# Side-chain edits in a minibinder against a fungal ubiquitin-like protease domain

The target is a ubiquitin-like protease family profile domain-containing protein from Agaricomycetes.

Target sequence: MSNPVLFESQPQISTAPWEWALMTSTLPSAFTVGSLYLAAFAQARSPHIGLIIPTSEKSGHLVHIRIDRDVSDNWVFQTRTEHITGNMFLTSLLKIHDVSAGEVTLDQLKMAAGEVAVPDNDRFGECGSWVFRVIEQLGKVGVLDLVDVQELRKEFNEFAAGNRNFARREKFPNVDTSKWCM

Starting 63-residue minibinder: LSEEVKLSEKEFKDLVQEVKEAKANGEEGDMPEDVIKEIIRDNFPNIGDELLEKVIAEIKKPN

Predicted complex (target, then binder):
């Protein structure tokens, strides 16, 4: 199931860790504060998926479900502040709503998420399915323009898969804009 | 104190916390130790084995 070929981690250029931290603190942001993004986090199989609203040049609100065995054996809803700049696990951000078209607030995300059942299981991959149902709910209530959720899923899965070996802090996250949700 | 390893106490704690949060995103089996080490080495290519093993030991401790 887990395939090392899918986790290629050999970029050729490296710097000392603290030089990376110094560099990333001065790099221009590739993402927009206040916009809404699909996010992918590196794992052995397929990535973990969540929603991020950047709140500064280096961090944002993460909305997702996760498995934390200290809390539950099953998926649980969580929000937290997440590092974006310098986060070695966050590989991908796909913009699905630009702030210029209206702010999507953390409260709006939490309200939409509240309409979506958290899976009562521990099956791998439920984080992604849950996130897309939240995006459908956001589209339903008019917060964003969801053109086609199936095409959005395909778009994001292909984008995130291309970034699995993109493990350099100066290049992470790889950022793009969706064609299927705005 | 390690001249080849340049993580401050804060940087070490931040690294450990970042890994712990990533492990909690999915099933424990989807973030095995060898995958964690590969990700850390890709981001800290000059990390010494001793420091890497200290990070691994620390992430195994209960929260």
């Amino acid at each position: 199931m887990s395939n090392p070929v899918l986790f290629e981690s050999q970029p050729q250029i490296s710097t000392a860790p603290w030089e990376w931290a110094l560099m990333t603190s001065t790099l221009p942001s590739a993402f927009t504060v206040g916009s809404l993004y699909l996010a992918a986090f590196a794992q052995a199989r397929s990535p973990h998926i969540g929603l991020i609203i950047p709140t500064s040049e280096k961090s944002g609100h993460l909305v997702h479900i996760r498995i934390d065995r200290d809390v539950s054996d099953n998926w649980v809803f969580q929000t937290r502040t997440e590092h974006i700049t310098g986060n070695m696990f966050l590989t991908s951000l796909l913009k699905i709503h630009d702030v210029s078209a209206g702010e999507v607030t953390l409260d709006q995300l939490k309200m939409a998420a509240g309409e979506v059942a958290v899976p009562d299981n521990d099956r791998f991959g439920e984080c992604g399915s849950w996130v897309f149902r939240v995006i459908e709910q956001l589209g339903k209530v008019g917060v964003l323009d969801l053109v086609d959720v199936q095409e959005l899923r395909k778009e994001f899965n292909e984008f995130a898969a291309g970034n699995r070996n993109f493990a350099r802090r100066e290049k992470f996250p790889n950022v793009d804009t969706s064609k299927w949700c705005m | 104190l390690s001249e080849e390893v340049k993580l401050s106490e804060k940087e070490f704690k931040d690294l450990v916390q970042e890994v712990k949060e990533a492990k909690a995103n999915g099933e424990e089996g989807d973030m095995p130790e060898d995958v964690i080490k590969e990700i850390i080495r890709d981001n800290f290519p000059n990390i010494g084995d001793e420091l890497l093993e200290k990070v691994i030991a620390e992430i195994k401790k209960p929260n």

All structures and binding outcomes described here come from computation, and none has been measured.

The site combines a hydrophobic loop with charged surroundings. Binder Leu15, Glu18, Val19 and Ala22 on helix 1, Met31 in the connecting loop, and Ile39 and Asn43 on helix 2 gather around target Met88 and Phe89. Binder Glu21 pairs with target Arg66 and Arg80, while binder Asp30 lies against target Gln43, Ala44 and Arg45. Each variant is made from, and compared with, the incumbent, the best design so far.

## D42L

The predicted outcome for D42L, against the starting design, is a wash. On helix 2, Asp42 only grazes target Ala167, whereas leucine rests against target Arg168. Binder Ile39 meanwhile loses contact with target Met88, which may offset the new packing.

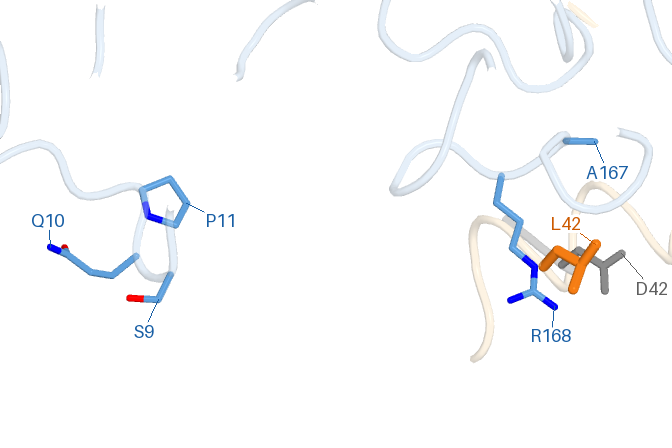
D42L near target Ala167 and Arg168, with the old side chain gray, the new one orange and target residues blue. Dashes in these pictures mark polar contacts in a single prediction; the text counts only contacts that most of the models share.

## P45L

Predicted affinity is unaltered by P45L. Neither proline nor leucine makes a lasting target contact from this loop position.

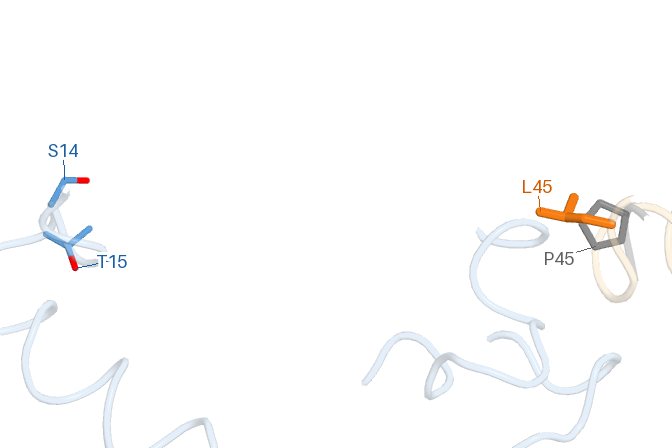
P45L with target Ser14 and Thr15.

## N25S/N43L

Modelling N25S/N43L suggests far poorer binding. In the incumbent, Asn25 on helix 1 lies against target His48, hydrogen-bonds to it through the backbone, and also bonds to target Arg80. Asn43 touches target Met88. The variant cannot be placed reliably on the target, so its contacts are unknown, and neither edit can be blamed alone.

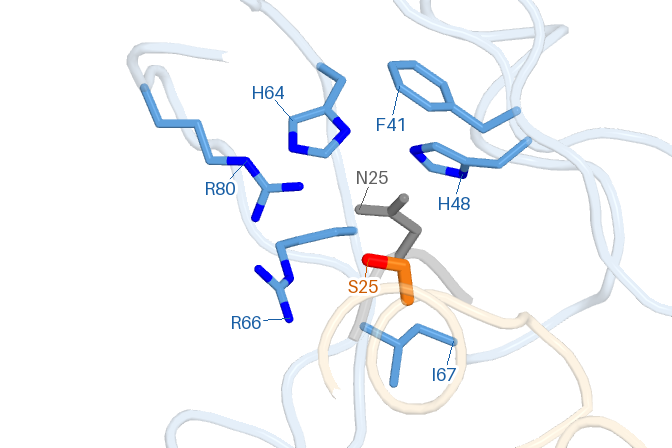
N25S with target His48, His64, Arg66 and Arg80.

## I39V

For this binder, I39V is expected to be binding-neutral. The pose shifts, and the shorter valine still reaches target Met88 and Phe89, suggesting some latitude in side-chain size.

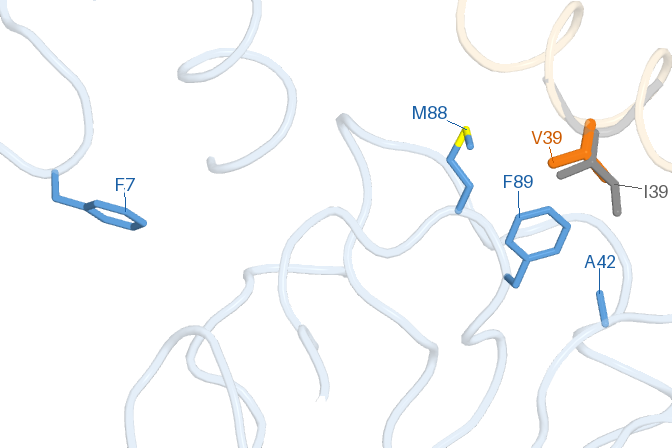
I39V with target Met88 and Phe89.

## E18Q/I40W

As modelled, E18Q/I40W appears to leave binding unaffected. Glu18 covers target Met88 and Phe89, hydrogen-bonds to the Met88 backbone and forms a salt bridge with target Arg169. Neutral glutamine merely skims that surface, while tryptophan on helix 2 packs against Met88, which Ile40 hardly reaches. The binder shifts, losing Leu15's contact with target Met88 and Asp30's hydrogen bond to target Gln43. The added bulk may compensate for these losses.

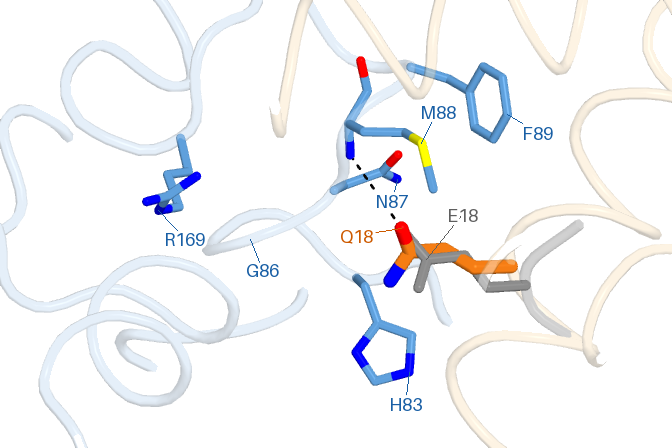
E18Q with target Asn87, Met88, Phe89 and Arg169.

## E18H

Against the incumbent, the computed result for E18H is a draw. Histidine gives up glutamate's contacts with target Met88 and Arg169, but keeps Phe89 and both touches and hydrogen-bonds to target Asn87. In the shifted pose, binder Glu27 also bonds to target Gln43. One polar network seems to replace another.

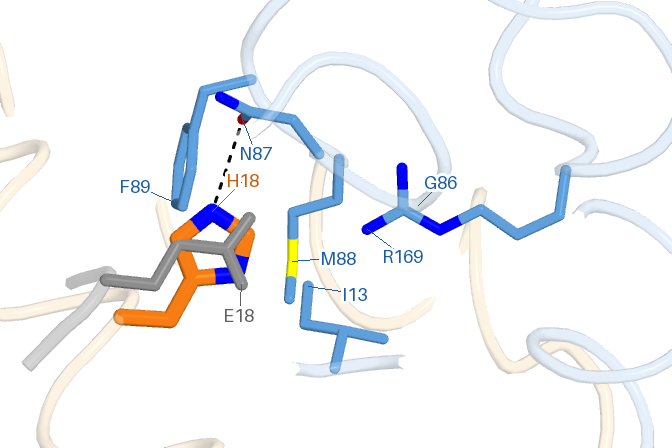
E18H with target Asn87, Met88, Phe89 and Arg169.

## A24K

Predicted affinity improves with A24K, and this variant becomes the incumbent. Ala24, near the end of helix 1, scarcely meets the target. After a shift in pose, lysine lies along target Arg66 and Asp68, forms salt bridges with target Asp68 and Asp70, and shares a backbone hydrogen bond with target Ile67. Reaching this acidic loop plausibly outweighs repulsion from Arg66.

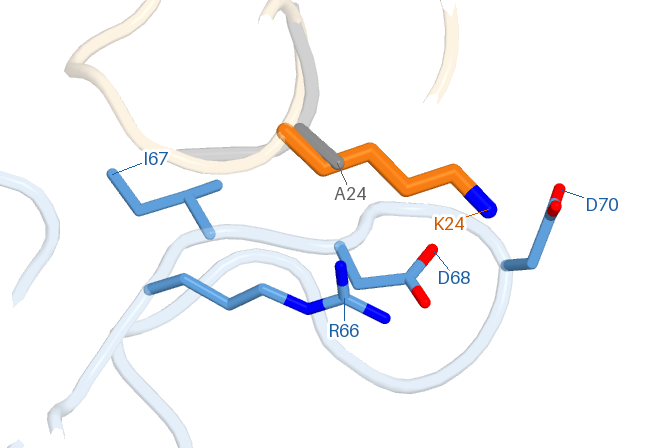
A24K with target Arg66, Ile67, Asp68 and Asp70.

## E18Q/G26Y

The calculation for E18Q/G26Y suggests poorer binding. Gln18 stays against target Met88 and Phe89 but lacks glutamate's hydrogen bond to the Met88 backbone. In the binder loop, tyrosine leans on target Gln43, which Gly26 only brushes, and the pose moves. Losing either the hydrogen bond or glycine's backbone freedom could be responsible.

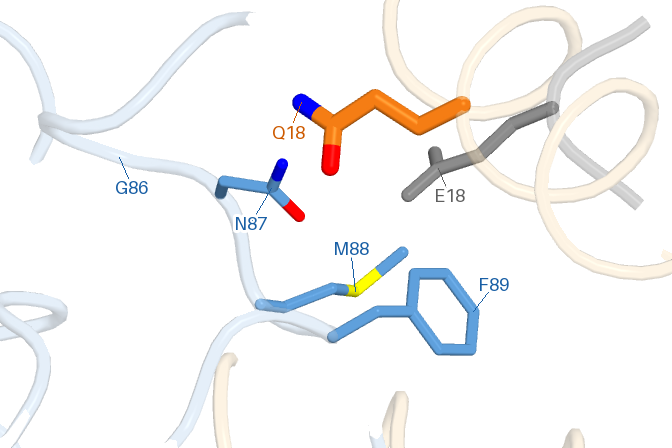
E18Q with target Gly86, Asn87, Met88 and Phe89.

## L7F

L7F is predicted neither to help nor to hinder binding. This loop position has no persistent target contact with either side chain.

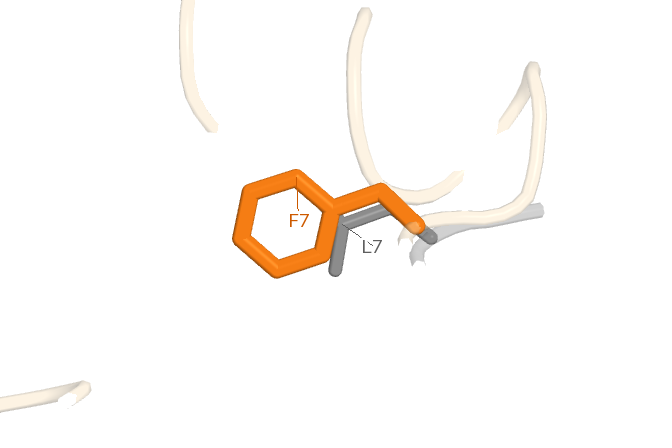
L7F, with no target residue close enough to draw.

## E27P

In the model, E27P appears to enhance binding greatly, and it joins A24K in the incumbent. Glu27 only grazes target Ile67, Trp75 and Phe124, whereas proline nestles against them. A nonpolar ring probably suits this hydrophobic patch better than a carboxylate, and may also stiffen the binder loop.

The pose shifts at some cost. Binder Lys24 loses its salt bridge to target Asp70, and binder Asp30 loses hydrogen bonds to target Gln43 and the Ala44 backbone.

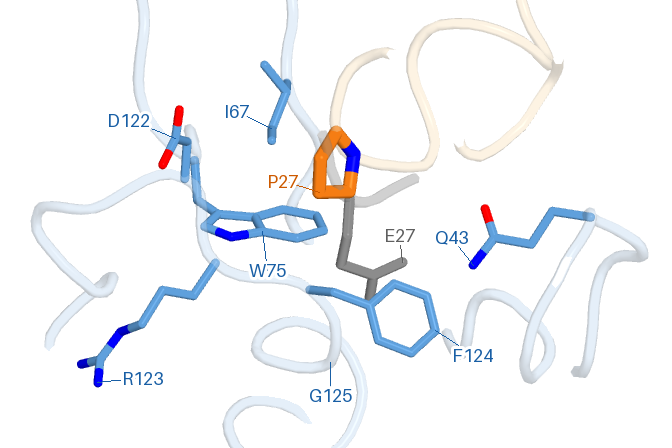
E27P with target Ile67, Trp75 and Phe124.

## V35F/F44Y

The predicted outcome for V35F/F44Y is a gain over the incumbent, and both edits are carried forward. On helix 2, Val35 contacts only target Ala44, while the broader phenylalanine also covers target Ala42 and Gln43. In the following loop, Phe44 hardly engages target Met88 or Arg169, but tyrosine, which adds a hydroxyl, hydrogen-bonds to Arg169. Binder Asp42 gains a salt bridge with target Arg164, and binder Met31 leaves target Gln43. Either edit, or both, may supply the benefit.

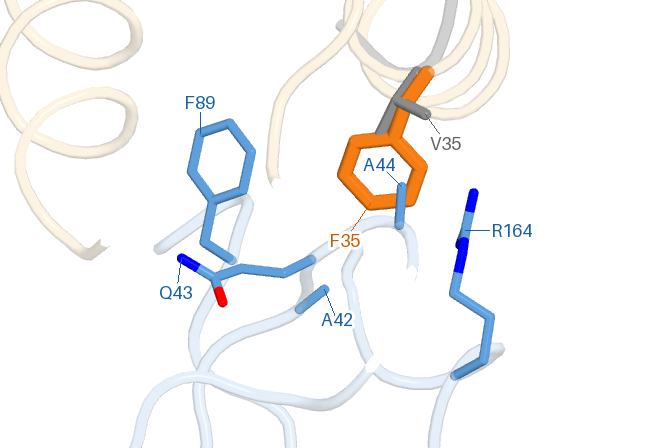
V35F with target Ala42, Gln43 and Ala44.

## D30A

Computed affinity is essentially unaltered by D30A. Alanine forfeits the salt bridge with target Arg45 and the packing against Gln43, yet keeps contact with target Phe124 and a backbone-to-backbone hydrogen bond with target Ala44. The carboxylate therefore seems dispensable.

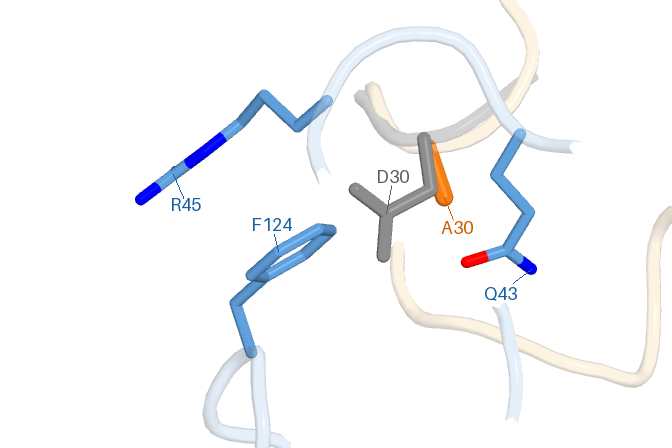
D30A with target Gln43, Arg45 and Phe124.

## E9S/D42E

Modelling E9S/D42E suggests unchanged binding. Position 9 on helix 1 has no stable target contact before or after. Glu42 preserves aspartate's salt bridges with target Arg164 and Arg168, so the extra length appears to add little.

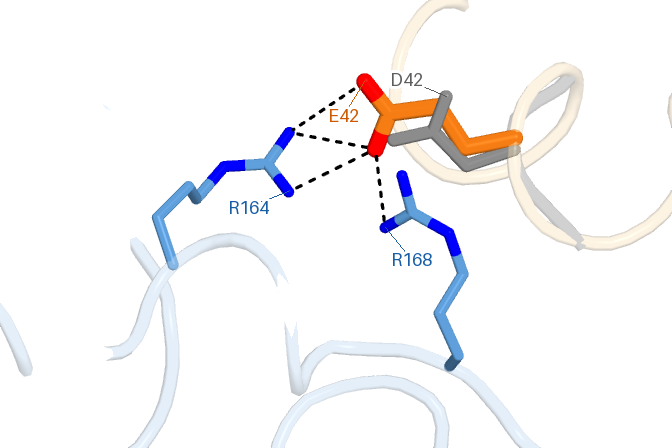
D42E with target Arg164 and Arg168.

## E21Q

For this binder, E21Q is predicted to be neutral. Salt bridges with target Arg66 and Arg80 give way to hydrogen bonds, and packing against Arg80 is lost. An uncharged acceptor apparently serves about as well as an acid.

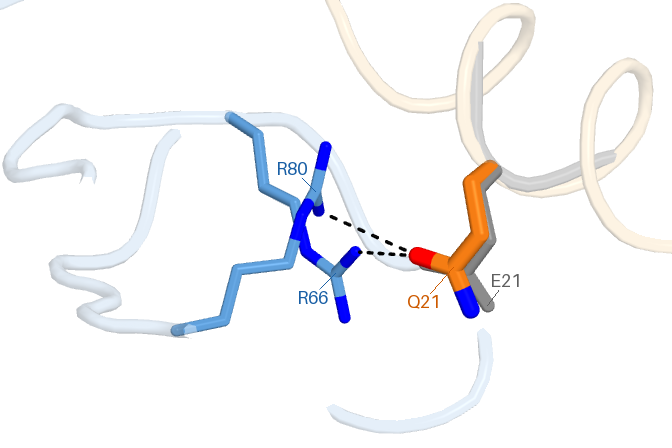
E21Q with target Arg66 and Arg80.

## A22K/K37R

When modelled, A22K/K37R appears to leave binding unaffected. Lys22 keeps alanine's contact with target Phe89, reaches target Phe41 and forms a salt bridge with target Glu82. Position 37 on helix 2 stays out of steady contact, while binder Asp42 stops packing against target Arg168. The contacts do not clearly explain why the additions bring no gain.

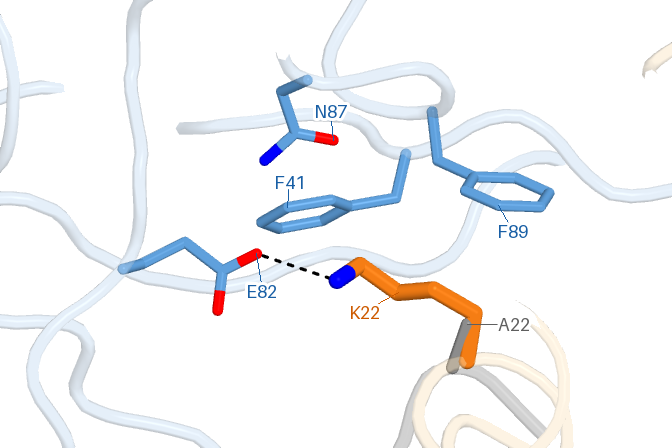
A22K with target Phe41, Glu82 and Phe89.

## V5T

Relative to the incumbent, the expected outcome for V5T is a wash. Neither side chain engages the target consistently from this N-terminal loop.

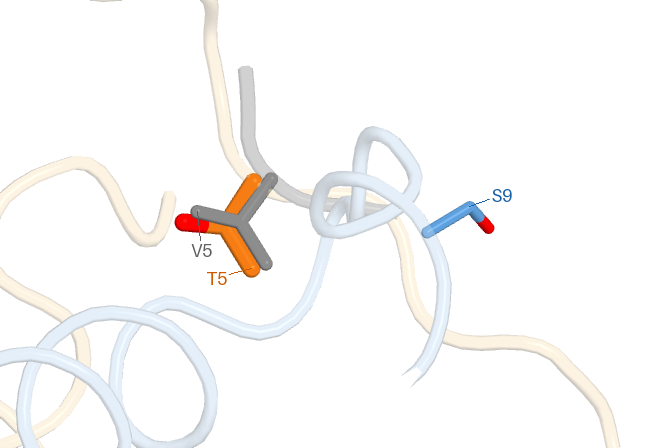
V5T with target Ser9.

## A24K/E27P/V35F/F44Y

The best design overall carries A24K/E27P/V35F/F44Y. It is predicted to bind far better than the start, with a confidently modelled interface.

Final sequence: LSEEVKLSEKEFKDLVQEVKEAKKNGPEGDMPEDFIKEIIRDNYPNIGDELLEKVIAEIKKPN

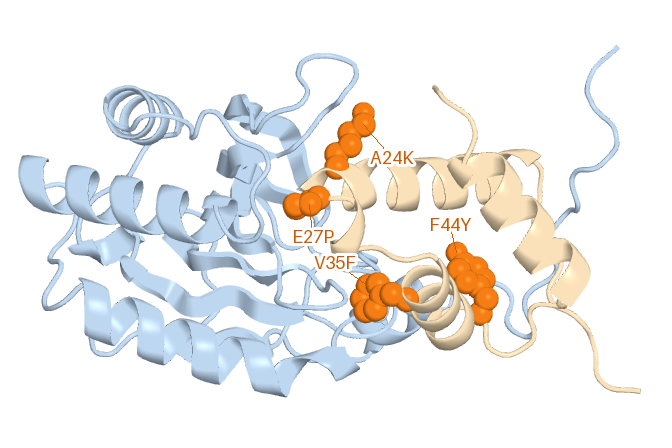
The final complex, with the target pale blue, the binder pale orange and side chains that differ from the start as orange spheres.

## What this target asks of a binder

The predictions favor a binder that surrounds target Met88 and Phe89 with nonpolar side chains, here at positions 15, 19, 31 and 39, and then extends outward. The clearest preferences are proline at 27, against target Ile67, Trp75 and Phe124, and lysine at 24, beside target Asp68. Phenylalanine at 35 and tyrosine at 44 are favored as a pair, offering broader packing and a hydrogen bond to target Arg169.

Acids at binder positions 18, 21, 30, 38 and 42 complement the target's arginines, although individual charges at 18, 21, 30 and 42 are replaceable in the backgrounds tested. Edits away from the interface offer little. The predictions argue against N25S/N43L above all, and also against E18Q/G26Y. Since neither loss is traced to a single edit, they favor keeping Glu18, the flexible Gly26, and Asn25 and Asn43, which in the final design hydrogen-bond to target His48 and to the backbone of target Ala167 and Arg169, respectively.